The target is RNA signal recognition particle, or possibly one domain of it.

Target sequence: MAKYVDGFVLTVPKKNMAQYRKMAMQASKIFLKHGALEYKECVGDDMNIDWALPFPKLTKAKSDEVIVFSWITYKSRAARDRANKAMMNDPKMKEMSPDKMPFNMKRMAYGGFKTIVDK

Starting minibinder: MVPFFPILLTFLRELLRAPNEEDADRFIADYGDAEKLAEKVKLAAKFYKKVNDDEDAKRKVNAKVKKILKFLRRRRRRRRRRRRRRR

This is the structural model for those sequences.
Amino acid sequence: MAKYVDGFVLTVPKKNMAQYRKMAMQASKIFLKHGALEYKECVGDDMNIDWALPFPKLTKAKSDEVIVFSWITYKSRAARDRANKAMMNDPKMKEMSPDKMPFNMKRMAYGGFKTIVDK
Amino acid sequence: MVPFFPILLTFLRELLRAPNEEDADRFIADYGDAEKLAEKVKLAAKFYKKVNDDEDAKRKVNAKVKKILKFLRRRRRRRRRRRRRRR
Repeated sequence: MAKYVDGFVLTVPKKNMAQYRKMAMQASKIFLKHGALEYKECVGDDMNIDWALPFPKLTKAKSDEVIVFSWITYKSRAARDRANKAMMNDPKMKEMSPDKMPFNMKRMAYGGFKTIVDK
Repeated sequence: MVPFFPILLTFLRELLRAPNEEDADRFIADYGDAEKLAEKVKLAAKFYKKVNDDEDAKRKVNAKVKKILKFLRRRRRRRRRRRRRRR
């Protein structure tokens, strides 16, 4: 019943993956606390694709980086908007700093998606 | 904590689009007082400048931030005046 999805594609230096995973685990707890149904962080594996635009090219991933594909699902757009509002008021927001991000924020893709097939 | 800065940037856009002072007051109440909201606006701008190399886009965000901070200062001044009049 997840009618809305926030999606993310980014690259993370391999040396920073332990830090990234730790931050992602902490973030997952906060998102689930505020109404997210599912929180996933996935690293690229089978990426050598010659019949489509491959993710390494799409993201401009460097040889020392991994690609992360992530999503957060919500019951509705309204639930997602309420969660974002609650996140703005969460004390954990104060722990956020641009200088603490273990990945290249400039190359992170982000957007909200409406579910059109839900199986 | 990766997704927090898109949330901050969306917040900035919504505040700037508030059609009147009553709607802005309700929006501000949802996010604490005017000082706390100004702090969040400044943080959002910091993230935006970190991720964007487009000088024109950064200039537009700075202008929006300036307008929002001016609006919030006006809100604080009116609140202080009402409290002094009640005393």

All structures here are computed, as is every verdict on whether an edit strengthens, weakens or preserves binding.

The first step is P3A, and predicted binding goes up. In the binder's first helix, P3 sits against target F8, F31 and I72. Alanine keeps the phenylalanines and lets go of I72. Losing a contact doesn't explain a gain, but alanine may suit the helix better. The edit stays.

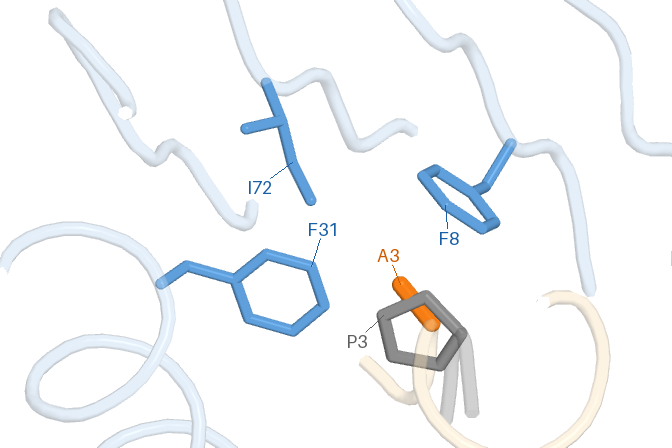
P3A with target F8, F31 and I72; in the close-ups, old side chains are gray, new ones orange and target residues blue. Only one of the repeated predictions is pictured each time, with dashes for its possible hydrogen bonds; the text follows the consensus of the predictions, so the two can differ.

F5I/Y31L/F47S is worth a look, because it sharply impairs predicted binding, leaving no reliable placement for the binder. F5 had met target F103, M105 and M108, Y31 had met K85 and M88, and F47 had covered M96, S97, P98, M101 and M105. Shrinking these aromatics together probably strips too much nonpolar surface, though the blame can't be divided.

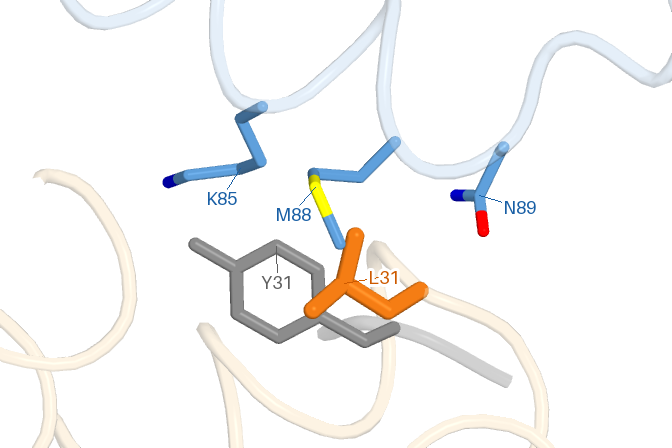
Y31L with target K85, M88 and N89.

V2F/P6I/K50H versus the best design so far: the prediction favors the existing design, and the variant's pose is uncertain. V2 had rested on target Y20 and F103, and P6 on M108 and Y110, so larger replacements may crowd the site. Histidine is also a poor stand-in for K50's salt bridge to target D99.

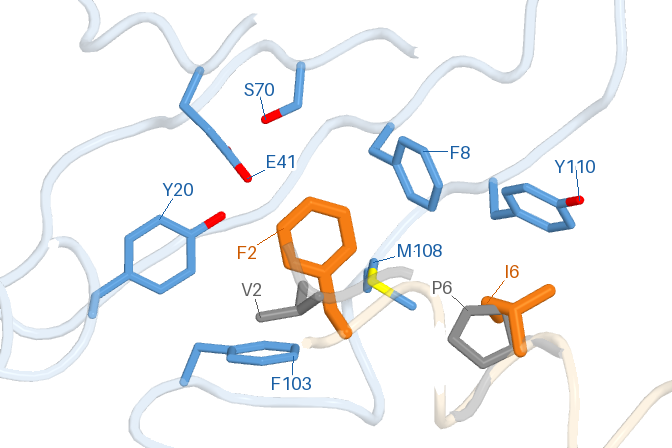
V2F and P6I with target F8, Y20, E41, S70, F103, M108 and Y110.

With L9G/D23E, predicted binding goes down. Neither position holds a lasting target contact, before or after. Glycine may loosen the first helix, which would fit the shifts nearby: binder V2 and P6 pick up target L10 and F8, while F4 and F5 lose I30 and F103.

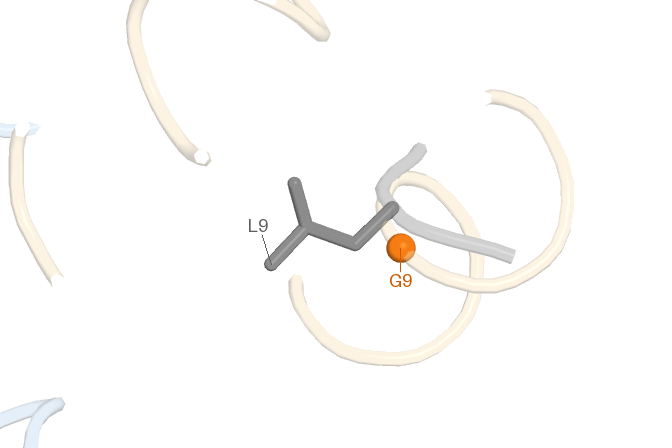
L9G, with no target residue near enough to draw.

F5K deserves a look, because on its own it badly weakens modelled binding, and no dependable pose emerges. The ring had been lying against target F103, M105 and M108. Lysine brings a charge to that greasy patch, and burying it is probably too costly.

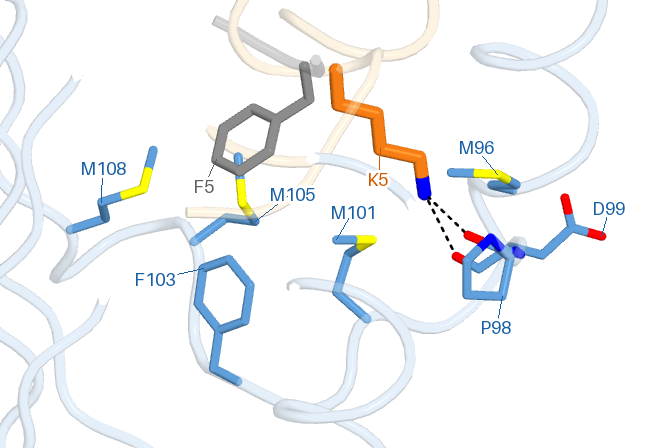
F5K with target M96, P98, D99, M101, F103, M105 and M108.

Set A3R/F11Y against the best design so far, and the variant loses on predicted binding. Arginine keeps target F8 and F31, regains I72, hydrogen bonds to Y20 and S70, and forms a salt bridge with E41. Meanwhile, binder position 11 moves from target M88 to K85, F4 loses I30 and M87, and F5 loses F103. The new polar bonds may not repay the disturbed packing.

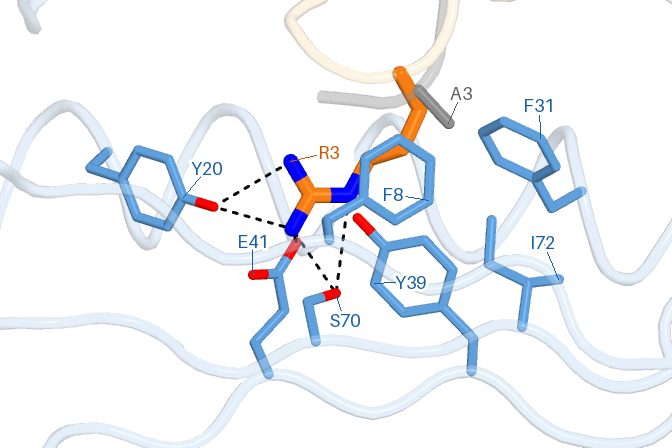
A3R with target F8, Y20, F31, Y39, E41, S70 and I72.

What happens with F4E is that computed binding drops. F4 had touched target I30, F31, M87, M93 and M96, and glutamate keeps only M93. Binder D30 and K40 also lose their hydrogen bonds to target N89. A carboxylate seems ill suited to this methionine-rich pocket.

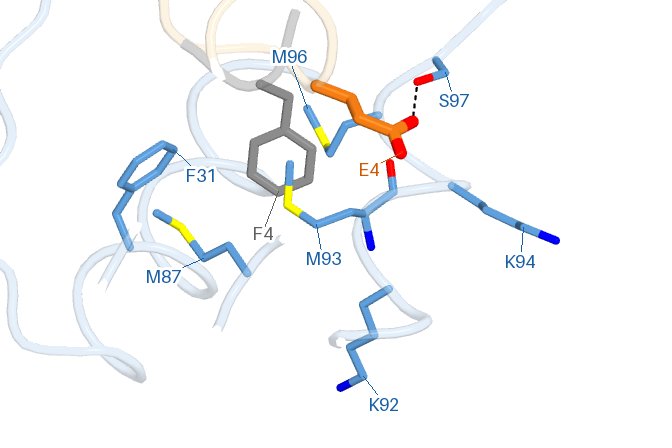
F4E with target F31, M87, K92, M93, K94, M96 and S97.

F4I/R13A/A45F is worth examining, because it improves predicted binding. Isoleucine keeps target F31, M87, M93 and M96, giving up I30, so the pocket apparently doesn't need a ring. Binder positions 13 and 45 make no regular target contact in either form, but could affect the fold. No single edit can claim the gain, and all three carry forward.

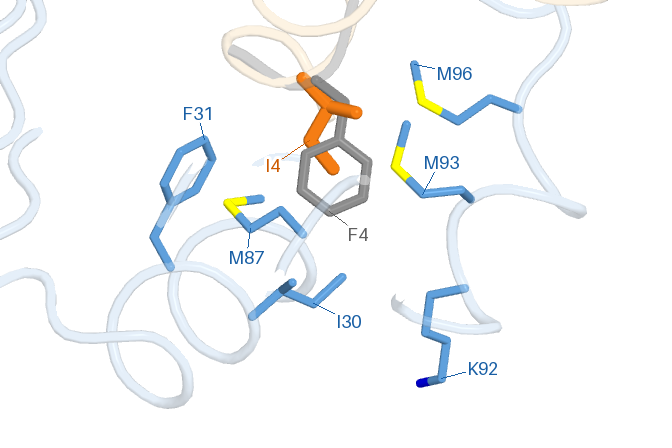
F4I with target I30, F31, M87, K92, M93 and M96.

I4L/P6E/D30I versus the best design so far: the computed advantage stays with the existing design. Leucine retains target F31 and M96 but loses M87 and M93. Glutamate keeps Y110 but loses M108. In the binder's second helix, position 30 keeps its backbone hydrogen bond to target N89, but isoleucine cannot form the salt bridge to K85. Any of these losses could matter.

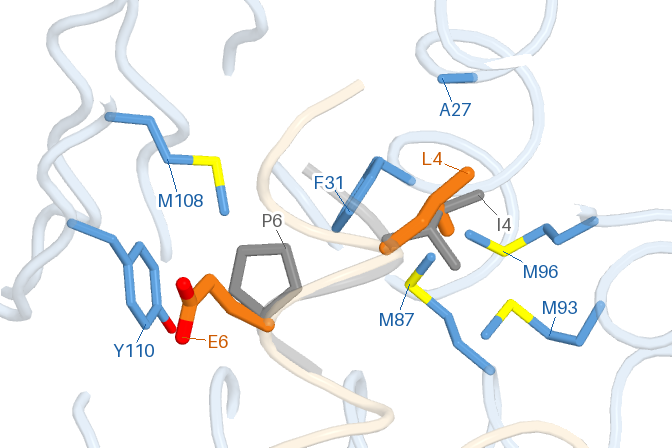
I4L and P6E with target A27, F31, M87, M93, M96, M108 and Y110.

With D30E/K36V/R75L, predicted binding falls steeply, and the binder can't be placed with confidence. Glutamate preserves the charge that D30 offered target K85, though its extra length may spoil the geometry. Binder K36 and R75 had no stable target contacts, so their replacements could act through the fold. The contacts don't explain a drop this large.

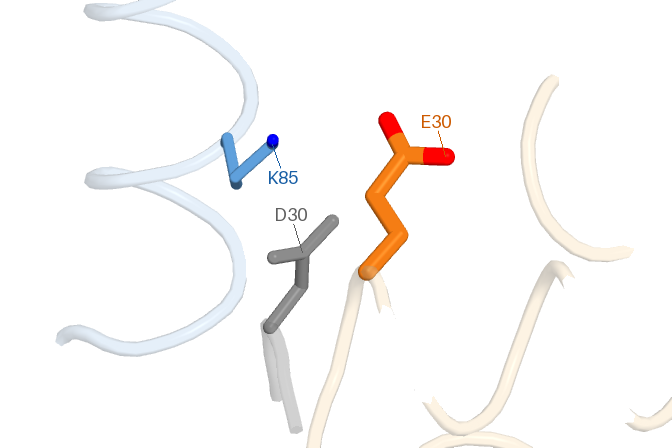
D30E with target K85.

K50A/V51A merits a look, because it leaves predicted binding about where it was. In the binder's third helix, position 50 keeps target P98 but loses M105 and the D99 salt bridge. A51 still reaches M105, and binder L43 gains target M93. The salt bridge appears dispensable in this combination, but the pair isn't kept.

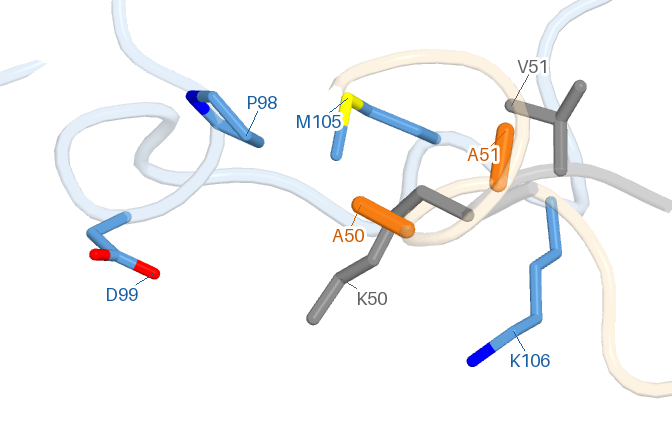
K50A and V51A with target P98, D99, M105 and K106.

K50A alone versus the best design so far: the existing design wins the prediction by a wide margin. A50 loses target P98, D99 and M105 and only grazes K106, while binder F47 loses M105 and I4 loses M87. Given the previous step, the missing salt bridge can't be the whole story. Perhaps a smaller residue at 51 lets the helix settle in a way that valine prevents.

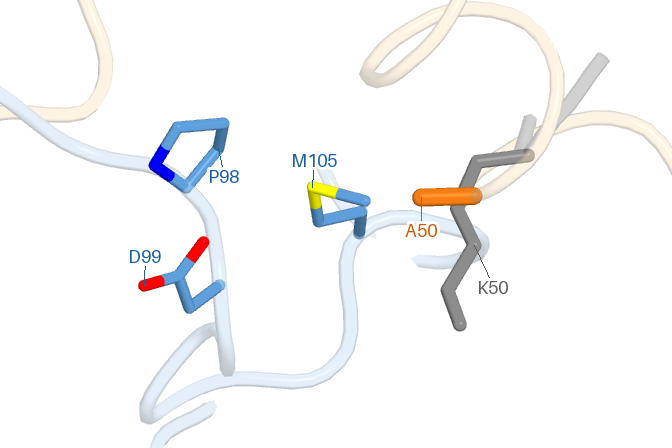
K50A with target P98, D99 and M105.

What I4L/P6L does to modelled binding is lower it greatly, with no trustworthy pose. Isoleucine had engaged target F31, M87, M93 and M96, and proline M108 and Y110. Leucine may be the wrong shape at 4 or too bulky at 6, but neither edit is tested alone.

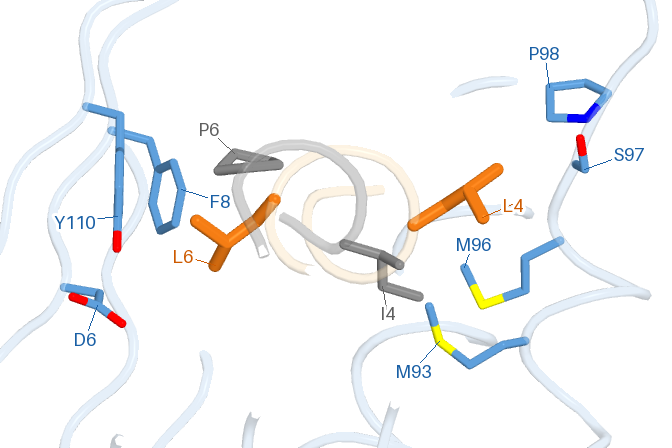
I4L and P6L with target D6, F8, M93, M96, S97, P98 and Y110.

F5M/P6A/V51A is worth a look, because it strengthens predicted binding. Methionine keeps target F103, M105 and M108, offering a flexible side chain that is still nonpolar. A6 keeps Y110, releases M108 and may make a more regular helix than proline. A51 just brushes M105 and K106. Binder M1 also shifts, gaining target Y20, A24 and a backbone hydrogen bond to Y39. The edits are kept as a set and share the credit.

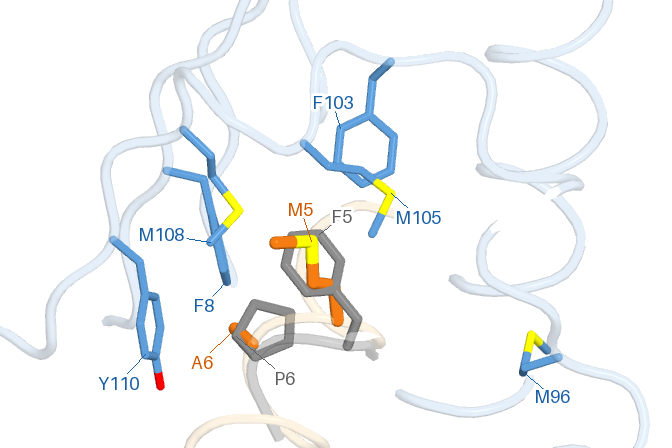
F5M and P6A with target F8, M96, F103, M105, M108 and Y110.

V2G/I7A versus the best design so far: the predicted advantage goes to the variant, so both edits stay. V2 had been touching target F8, L10, F103 and M108, and I7 had touched F31, N84, M87 and M88. Their replacements only skim these surfaces. However, binder M1 gains a backbone hydrogen bond to target Y20, and I4 reaches A27, so less bulk may let the helix seat better.

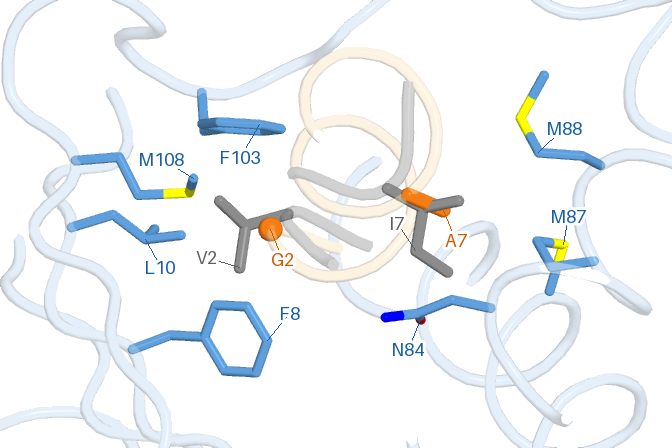
V2G and I7A with target F8, L10, N84, M87, M88, F103 and M108.

With M1W/F11H, predicted binding plunges and the pose becomes unreliable. M1 had nestled among target Y20, M23, A24, M101 and F103, with backbone hydrogen bonds to Y20, Y39 and E41. Rigid tryptophan may not fit there, and histidine offers target M88 a more polar partner than F11 did. Either could be responsible.

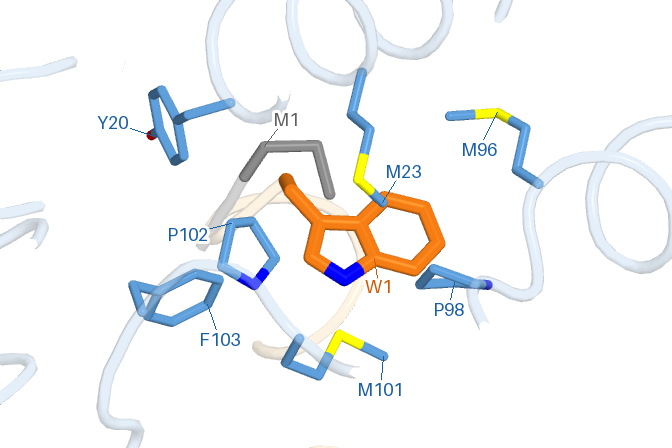
M1W with target Y20, M23, M96, P98, M101, P102 and F103.

The best design overall carries V2G/P3A/F4I/F5M/P6A/I7A/R13A/A45F/V51A. It is predicted to bind far better than the start, with a confidently modelled interface.

Final sequence: MGAIMAALLTFLAELLRAPNEEDADRFIADYGDAEKLAEKVKLAFKFYKKANDDEDAKRKVNAKVKKILKFLRRRRRRRRRRRRRRR

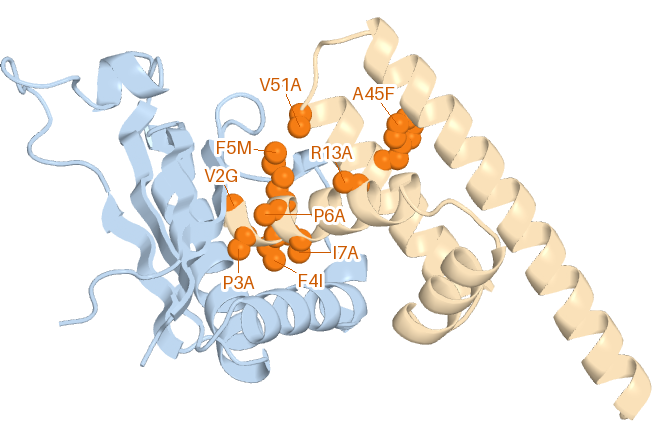
The final complex, with the target pale blue, the binder pale orange and side chains that differ from the start as orange spheres.

For this target, the predictions favor a first helix with a few nonpolar anchors set among small residues. Binder M1 fits by target Y20 and M23, I4 by A27, M93 and M96, and M5 by F103, M105 and M108, with glycine at 2 and alanine at 3, 6 and 7. Binder L8, F11 and Y31 cover target M88, and F47 covers the loop around P98. Around them, binder D30, K50 and D53 pair with target K85, D99 and K106, and binder K40 hydrogen bonds to target N89.

The clearest things to avoid, by these predictions, are lysine at binder position 5, glutamate at 4, and alanine at 50 while 51 is still valine. Extra bulk at 1, 2, 3 or 6, glycine at 9, and replacements for F11, D30, Y31 or F47 also look unfavorable, though that evidence comes only from combined edits.